Interviewer: This site on YuzD, a putative disulfide oxidoreductase from Bacillus subtilis, mixes charged and hydrophobic side chains across helices and loops. How does an antibody Fv cover the greasy parts without stranding the charges?

The target is: MMKPVMLSVYGAENVCASCVNMPTAKDTYEWLEAALKRKYPNQPFEMQYIDIHEPPDNEHAKELAEKIRNDEYFYPLVLVEDKIVGEGNPKLKDVYEEMEKHGYTENR

The starting Fv is: VH: QVQLQESGAGLVKPSETLSLTCGVAGGSISTEFWSWIRQPPGKGLEWIGEIFDAGKTFYNPSLKSRVTISVDTSKSQFSLKLSSVTAADTAVYYCARARWTKDYADVFDYWGQGTLVTVSS VL: DIQMTQSPSILSASVGDRVTITCRASQSIINLLAWYQQKPGKAPTLVIYDATSLQSGVPSRFSGTESGTEFTLTISSLQPDDFATYYCQQADTYLTTFGQGTKLEIK

Predicted structure:
């Protein structure tokens, strides 16, 4: 049994003025969860939502949250393990490709 | 097979709420994905949002602040409310079944006949 | 947003012609693309899904292809029933988007 990968979605509850016509980070989280559960129904994965204003106590998450707050990345920022696979408007293509590098295969 | 039919008022005053209901026959409303799509006269198609899993919703971000989609499983219906309408919301409104393909993305394989909603004083 | 740009906007053709309609994605997408046919006053109907798969009940003269960011719908021998407006749709992102349409008219 392979080890479940972790998908991380970084975001904030408050939508900036320039982001008003974009999905929220929580919308992105729920959308990716729904899509991945359907594509990989027999291969569990883990997800976490990281508030950029209250990141967990680890240096990688704190560094990424600071970069997002400093406009170095757009949120929602999506990672598979430590690899950024999307920012702003993630594509299923990029997420699926990275999941498959970790041994995930669709169940037809 | 699956049949969809929109119903609701065809004339709505500016600033009021547009309200439509889609009746579903031949499908399982609680296990499938259901969408609203609109088409302004003479223009293209715009996805409004969808509902699944007995109440989970995804909305077009440009409309999210004004849209609510809900489901009534006992009546086999789902509905659209769009608040604070303007003339720009005049369109034919379609309900549709969203089928997830083998690559797990939405296509719309059954559509209602559409209903024109005009926003006018 | 992934913009879907269709060409041509209007295509004039005769019964029996082979016609091709193109949809170009502004970014690379996988085969998460569909084609719809819409006749005046009617709802759209699904023709092609997953870029190349024919929807049940659609005549075999319809086909789809993909190459990079470019997707095509081809009608091998145009019939009178095929004059309509055609839309492509991408579903690779949260916000599913449609092309602006191609009106296929009788010459």
């Amino acid at each position: 049994m392979m080890k479940p990968v972790m998908l991380s979605v970084y975001g904030a509850e408050n939508v900036c003025a320039s982001c008003v016509n974009m999905p929220t980070a929580k919308d992105t989280y729920e959308w990716l969860e729904a899509a991945l559960k359907r594509k990989y129904p027999n291969q569990p994965f883990e997800m976490q939502y990281i508030d950029i204003h209250e990141p967990p106590d680890n240096e990688h998450a704190k560094e990424l949250a600071e970069k997002i707050r400093n406009d170095e990345y757009f949120y929602p920022l999506v990672l598979v393990e430590d690899k950024i696979v999307g920012e702003g408007n993630p594509k299923l293509k990029d997420v699926y490709e990275e999941m498959e590098k970790h041994g995930y295969t669709e169940n037809r | 097979q699956v049949q969809l039919q929109e119903s609701g008022a065809g004339l709505v005053k500016p600033s009021e709420t547009l309200s439509l209901t889609c009746g579903v026959a031949g499908g399982s409303i609680s296990t499938e994905f259901w969408s609203w799509i609109r088409q302004p006269p003479g223009k293209g198609l715009e996805w409004i949002g969808e509902i699944f899993d007995a109440g989970k919703t995804f909305y077009n971000p440009s409309l999210k602040s004004r849209v609510t989609i809900s489901v009534d499983t006992s009546k086999s219906q789902f509905s659209l409310k769009l608040s604070s309408v303007t003339a720009a919301d005049t369109a034919v409104y379609y309900c549709a079944r969203a089928r997830w393909t083998k690559d797990y993305a939405d296509v719309f394989d059954y559509w209602g006949q559409g209903t024109l909603v005009t926003v006018s004083s | 947003d992934i913009q879907m740009t269709q060409s041509p906007s209007i295509l004039s053709a005769s019964v029996g012609d082979r016609v091709t309609i193109t949809c170009r994605a502004s970014q690379s997408i996988i085969n998460l693309l569909a084609w719809y046919q819409q006749k005046p006053g009617k709802a759209p109907t699904l023709v092609i899904y997953d870029a190349t798969s024919l929807q049940s009940g659609v005549p075999s003269r319809f086909s789809g292809t993909e190459s990079g960011t470019e997707f095509t719908l081809t009608i091998s021998s145009l019939q009178p029933d095929d004059f309509a407006t055609y839309y492509c749709q991408q579903a690779d992102t949260y916000l599913t988007t449609f092309g602006q349409g191609t009106k296929l008219e009788i010459k």

Designer: The structures and binding effects here are all predictions, so experiments might show something different. Numbering runs sequentially along each chain. Binder residues are marked VH or VL, and unmarked ones are the target's. Each variant is compared with the current lead, initially the starting Fv.

Interviewer: Does VL Thr93 to Leu make a worse binder?

Designer: No, predicted binding is about the same. This CDR-L3 position keeps Asn89 and trades Lys91 for Pro23, Thr28 and Trp31. The pose shifts and VH Lys64 loses its salt bridge to Asp27, perhaps cancelling the extra packing.

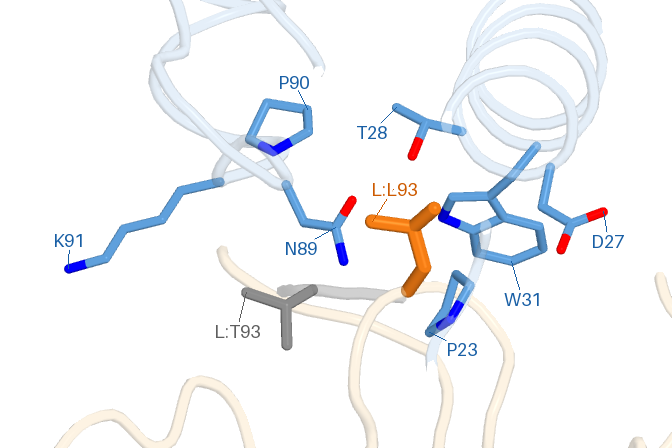
VL Thr93 (gray) to Leu (orange), with target residues including Trp31 and Asn89 in blue. The close-ups each come from a single predicted structure, whose polar contacts are dashed; the discussion ignores those that don't recur across predictions.

Interviewer: With VH Phe33 to Tyr, VL Gln27 to Tyr and VL Thr93 to Trp, does binding go down?

Designer: Yes, it is predicted to fall. VH Tyr33 still lies against Arg38, but VL Tyr27 loses the hydrogen bond to Lys91. The tryptophan reaches Thr28, Trp31 and Pro90 in a shifted pose. No single edit can be blamed.

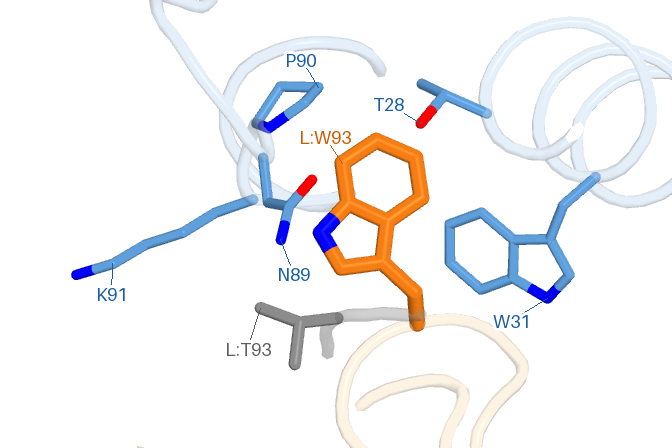
VL Thr93 to Trp, with Thr28, Trp31 and Pro90.

Interviewer: Is VH Tyr104 to Trp tighter or looser?

Designer: Neither, as modelled. This CDR-H3 residue leaves Arg38, Lys39 and Tyr96 for Lys93, suggesting the tyrosine's contacts are replaceable.

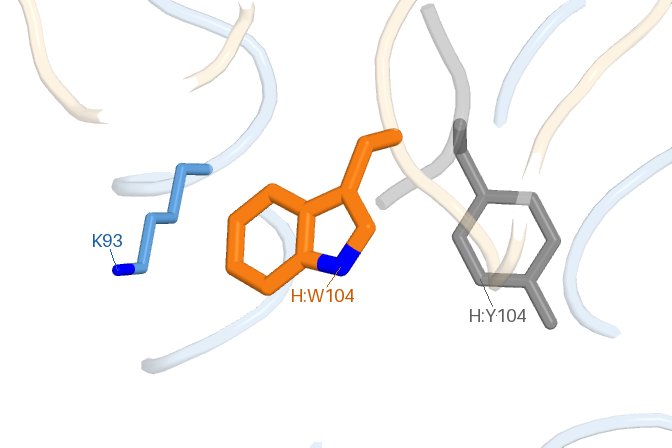
VH Tyr104 to Trp, with Lys93.

Interviewer: Is binding worse with VH Tyr104 to Ala, VL Ile30 to Trp and VL Thr93 to Asn?

Designer: Yes, it is computed to be worse. Alanine gives up the tyrosine's packing and hydrogen bonds, VL Trp30 keeps the Lys93 contact, and VL Asn93 hydrogen-bonds to Asn89. Their effects cannot be separated.

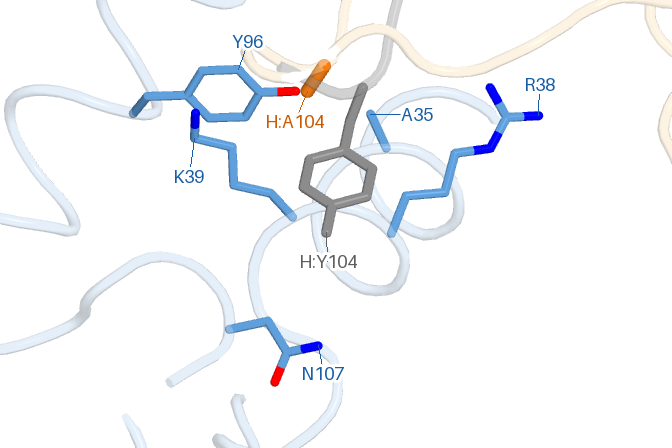
VH Tyr104 to Ala, with Arg38, Lys39 and Tyr96.

Interviewer: Does binding drop after VL Tyr94 to Phe?

Designer: No, it is expected to stay level. Either ring rests against Pro23, Asp27 and Trp31, so the hydroxyl seems dispensable.

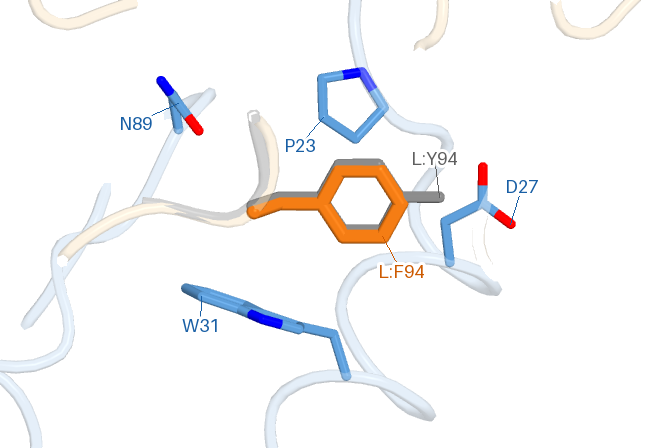
VL Tyr94 to Phe, with Pro23, Asp27 and Trp31.

Interviewer: Tighter or looser with VH Trp100 to Gln, VH Tyr104 to Gly and VL Asp92 to Asn?

Designer: Looser, by prediction. The glutamine keeps Arg38 and hydrogen-bonds to Tyr96, while the glycine makes little contact. In CDR-L3, asparagine loses the aspartate's hydrogen bonds to the backbone of Leu92 and Lys93, and the pose moves.

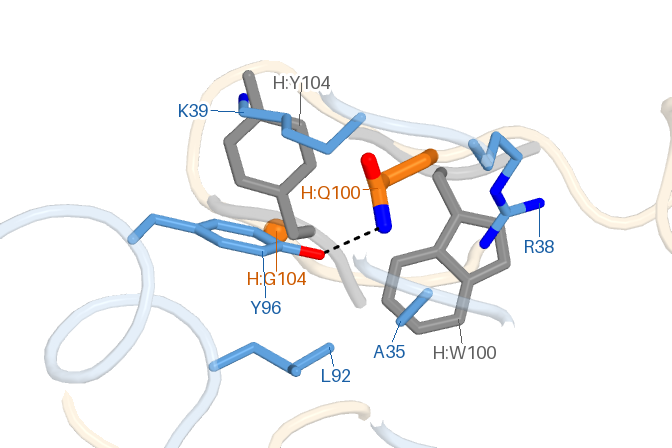
VH Tyr104 to Gly and VH Trp100 to Gln, with Arg38 and Tyr96.

Interviewer: Do VH Phe33 to Asp, VH Phe52 to Tyr and VH Trp100 to Gln make a worse binder?

Designer: No, modelled binding is similar. The aspartate forms a salt bridge with Arg38 and the tyrosine bonds to the Ala34 backbone, possibly offsetting the tryptophan's lost packing against Ala35 and Arg38.

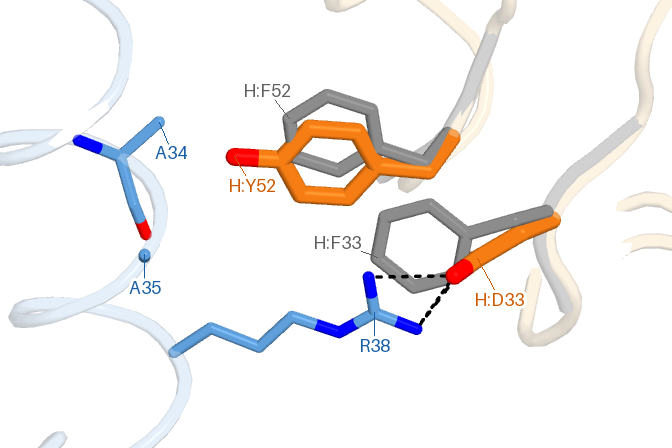
VH Phe52 to Tyr and VH Phe33 to Asp, with Ala34 and Arg38.

Interviewer: Does binding go down with VL Asp92 to Val?

Designer: Yes, predicted binding declines. The hydrogen bonds to Leu92 and Lys93 vanish, and valine only grazes Asn89 and Lys91 as the pose shifts. A carboxylate can accept bonds from backbone amides, so it probably anchors this edge.

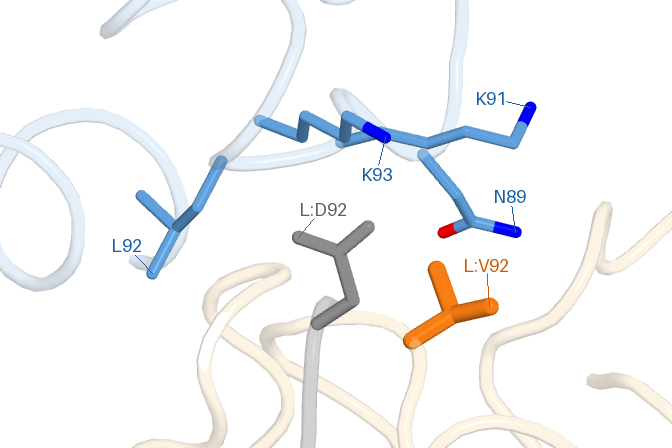
VL Asp92 to Val, with Lys91, Leu92 and Lys93.

Interviewer: Tighter or looser with VH Lys102 to Ser, VH Tyr104 to Gly and VL Asp92 to Asn?

Designer: Looser, as computed. The serine gains a backbone bond to Lys93, but the tyrosine's packing and the aspartate's bonds disappear in a shifted pose. Asparagine again seems a poor substitute, though it is not isolated here.

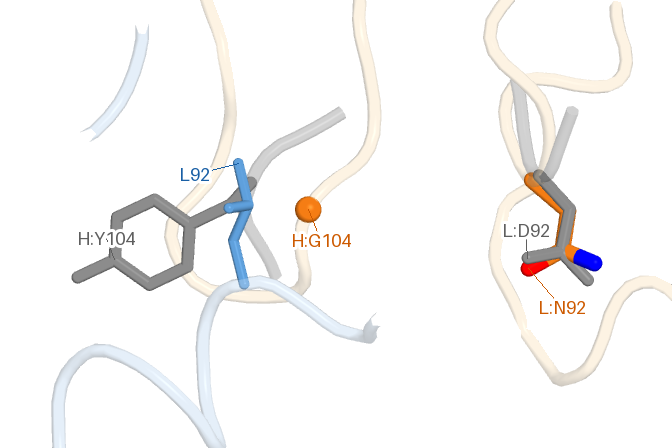
VH Tyr104 to Gly and VL Asp92 to Asn, with Leu92.

Interviewer: Is binding worse after VH Lys102 to Glu?

Designer: Yes, it is predicted to be worse. The lysine only brushes Glu106 and Arg108. Repulsion from Glu106 is conceivable, but the variant cannot be placed reliably enough to say.

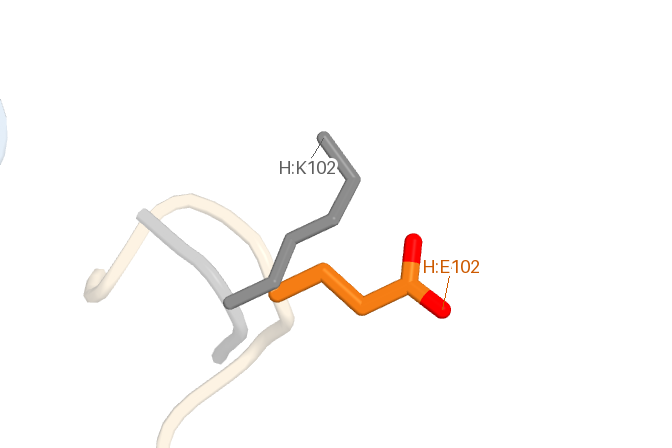
VH Lys102 to Glu, with the old binder laid onto the new pose.

Interviewer: Does binding fall with VH Phe33 to Asn?

Designer: No, it is predicted to rise, making this the current lead. The CDR-H1 ring leans on Arg38, whereas asparagine hardly reaches it. A backbone bond to Tyr96 passes from VH Tyr104 to VH Asp103, and VL Ile30 also meets Tyr96, so the benefit may be indirect.

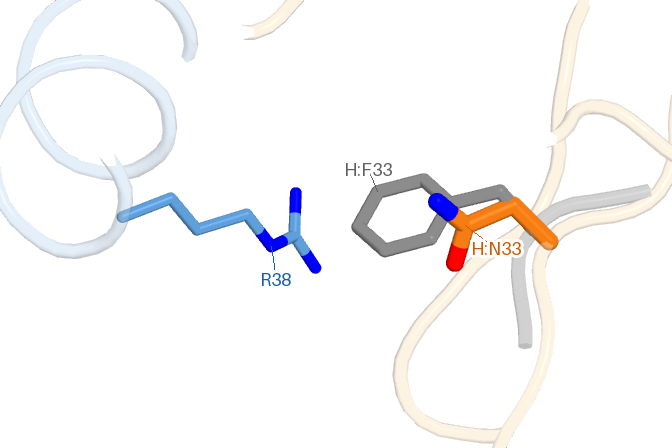
VH Phe33 to Asn, with Arg38.

Interviewer: Is VH Tyr104 to Gly, on its own, tighter or looser?

Designer: Tighter in the model, and it is carried forward. Glycine surrenders contacts with Ala35 and Arg38 and merely skims Tyr96, so contacts don't explain the gain. The earlier glycine variants may suffer from their companion edits or their different background.

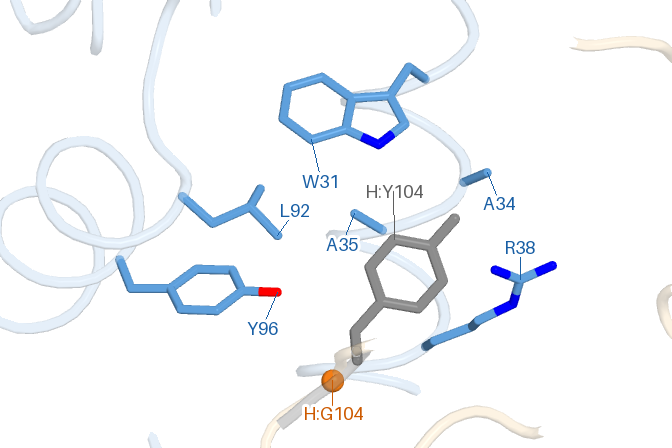
VH Tyr104 to Gly, with Ala35, Arg38 and Tyr96.

Interviewer: Does VL Thr93 to Trp alone make a worse binder?

Designer: Yes, far worse by prediction. Threonine touches Asn89 and Lys91, while tryptophan reaches the target's Thr28, Trp31, Leu32 and Pro90. The pose shifts and salt bridges to Asp27 and Lys39 break, suggesting the bulk displaces the binder.

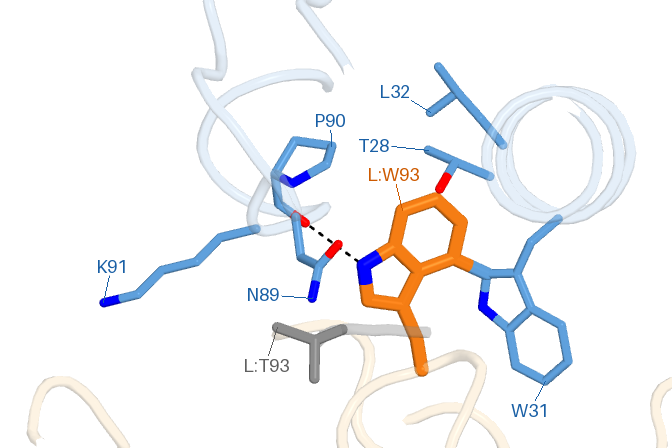
VL Thr93 to Trp, with Thr28, Trp31 and Pro90.

Interviewer: Does binding go down after VH Trp100 to Asp?

Designer: No, computed binding holds level. Packing against Arg38 becomes a salt bridge, while VH Asp103 loses its bridge to Lys39, perhaps an even trade. The current lead stands.

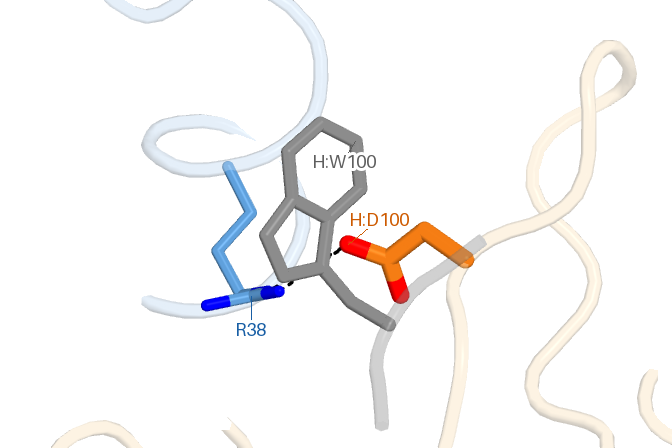
VH Trp100 to Asp, with Arg38.

Interviewer: Tighter or looser with VH Asn33 to Trp, VH Asp103 to Asn and VL Asp92 to Trp?

Designer: Far looser, as predicted. The edits remove carboxylates that engage Lys39 and the Leu92 and Lys93 backbone. With no trustworthy pose, the new contacts are unknown.

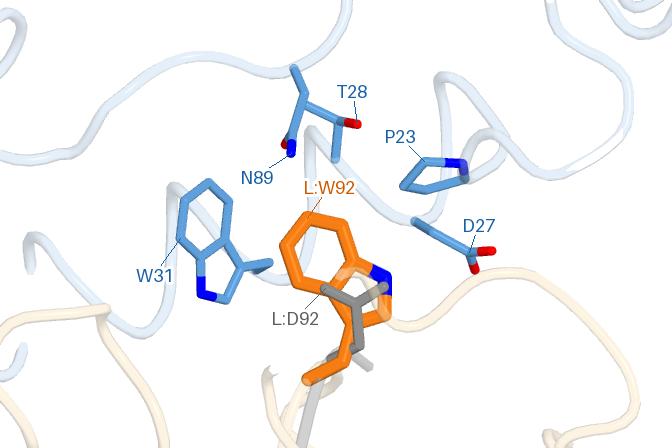
VL Asp92 to Trp, with Pro23, Trp31 and Asn89.

Interviewer: Is binding worse with VH Phe58 to Tyr?

Designer: Yes, it is modelled as far worse. This CDR-H2 ring still covers Glu30 and Trp31 and adds hydrogen bonds to their backbone, but the Lys39 salt bridge is lost. Burying a hydroxyl here may cost more than those bonds repay.

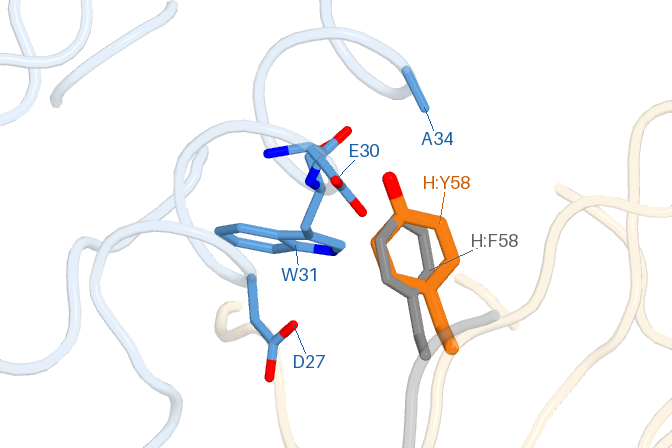
VH Phe58 to Tyr, with Glu30 and Trp31.

Interviewer: Does binding drop with VH Asp103 to Trp, VL Ser28 to Asp and VL Ile29 to Trp?

Designer: Yes, predicted binding drops steeply. VH Trp103 exchanges the Lys39 salt bridge for packing against Lys93, VL Asp28 loses the backbone bond to Lys91, and VL Trp29 meets Asn89. In the shifted pose, new packing apparently cannot replace the polar links.

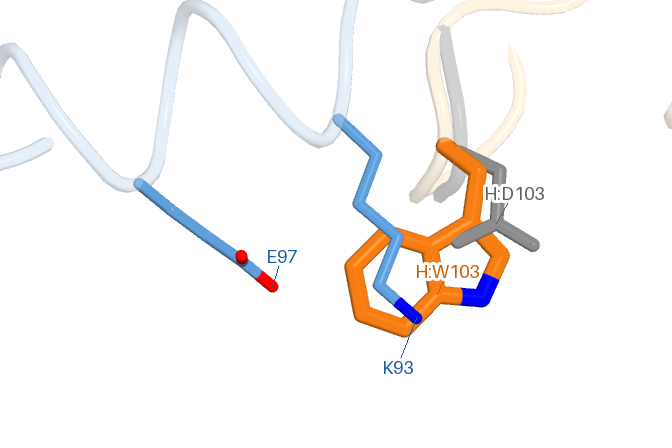
VH Asp103 to Trp, with Lys93 and Glu97.

Interviewer: Tighter or looser with VH Asp103 to Ser, VL Ile30 to Gly and VL Leu32 to Phe?

Designer: Tighter by prediction, so all three join the current lead. Serine swaps the Lys39 salt bridge for a backbone bond and removes a negative charge near Glu106. In CDR-L1, glycine relinquishes packing against Lys93 and Tyr96, and phenylalanine covers both while keeping Leu92. Charge relief and the broader ring could each contribute.

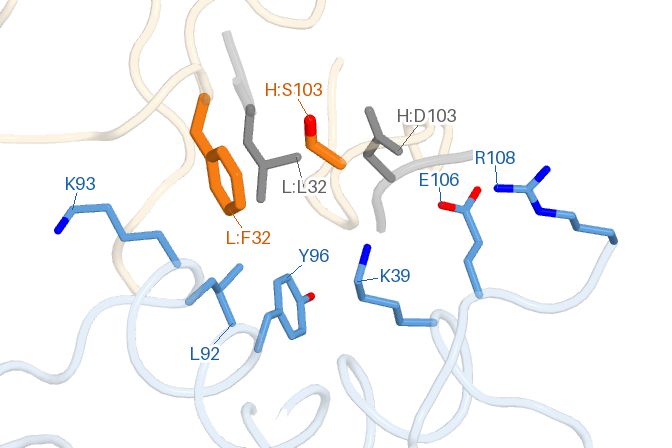
VH Asp103 to Ser and VL Leu32 to Phe, with Lys39, Leu92, Tyr96 and Glu106.

Interviewer: Do VH Ala98 to Thr, VH Trp100 to Gln and VH Lys102 to Gly make a worse binder?

Designer: No, predicted binding is slightly better, and the edits are kept. Glutamine retains Arg38 and adds hydrogen bonds to the backbone of Ala35 and Lys39. Glycine preserves a main-chain bond to Lys39, and VH position 98 still makes no lasting contact. The new bonds may help, but the credit belongs to the group.

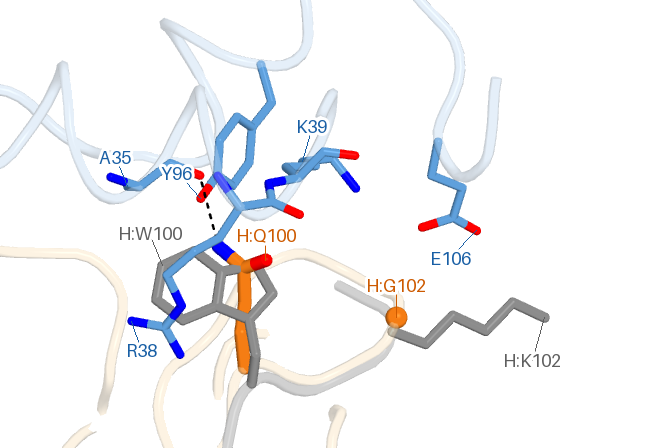
VH Trp100 to Gln and VH Lys102 to Gly, with Ala35, Arg38 and Lys39.

Interviewer: Which design ranks highest overall?

Designer: That variant, with a confidently modelled interface and far better predicted binding than the start: VH: QVQLQESGAGLVKPSETLSLTCGVAGGSISTENWSWIRQPPGKGLEWIGEIFDAGKTFYNPSLKSRVTISVDTSKSQFSLKLSSVTAADTAVYYCARTRQTGSGADVFDYWGQGTLVTVSS VL: DIQMTQSPSILSASVGDRVTITCRASQSIGNFLAWYQQKPGKAPTLVIYDATSLQSGVPSRFSGTESGTEFTLTISSLQPDDFATYYCQQADTYLTTFGQGTKLEIK

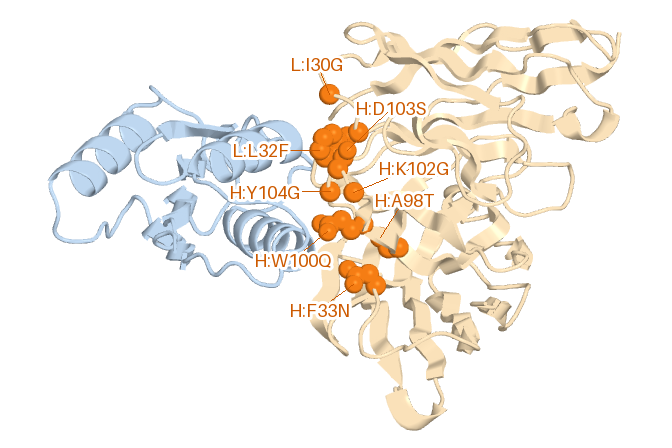
The final complex, with the target pale blue, the binder pale orange and side chains that differ from the start as orange spheres.

Interviewer: What does this target want from a binder?

Designer: The predictions favor aromatic cover from VH Phe52 and VH Phe58 around Ala34, a ring at VL position 94 against Pro23 and Trp31, and VL Phe32, alongside VL Gly30, over Leu92, Lys93 and Tyr96. They keep VL Asp92 on the target's backbone, VH Lys64 paired with Asp27, and VH Asp106 with Arg38. They also favor VH Asn33 and a small, polar CDR-H3, where VH Gln100 and the backbone of VH Gly102, VH Ser103 and VH Gly104 bond to Ala35, Lys39 and Tyr96. They argue against replacing VL Asp92, and against tryptophan at VL position 93, a hydroxyl on VH Phe58 or glutamate at VH position 102.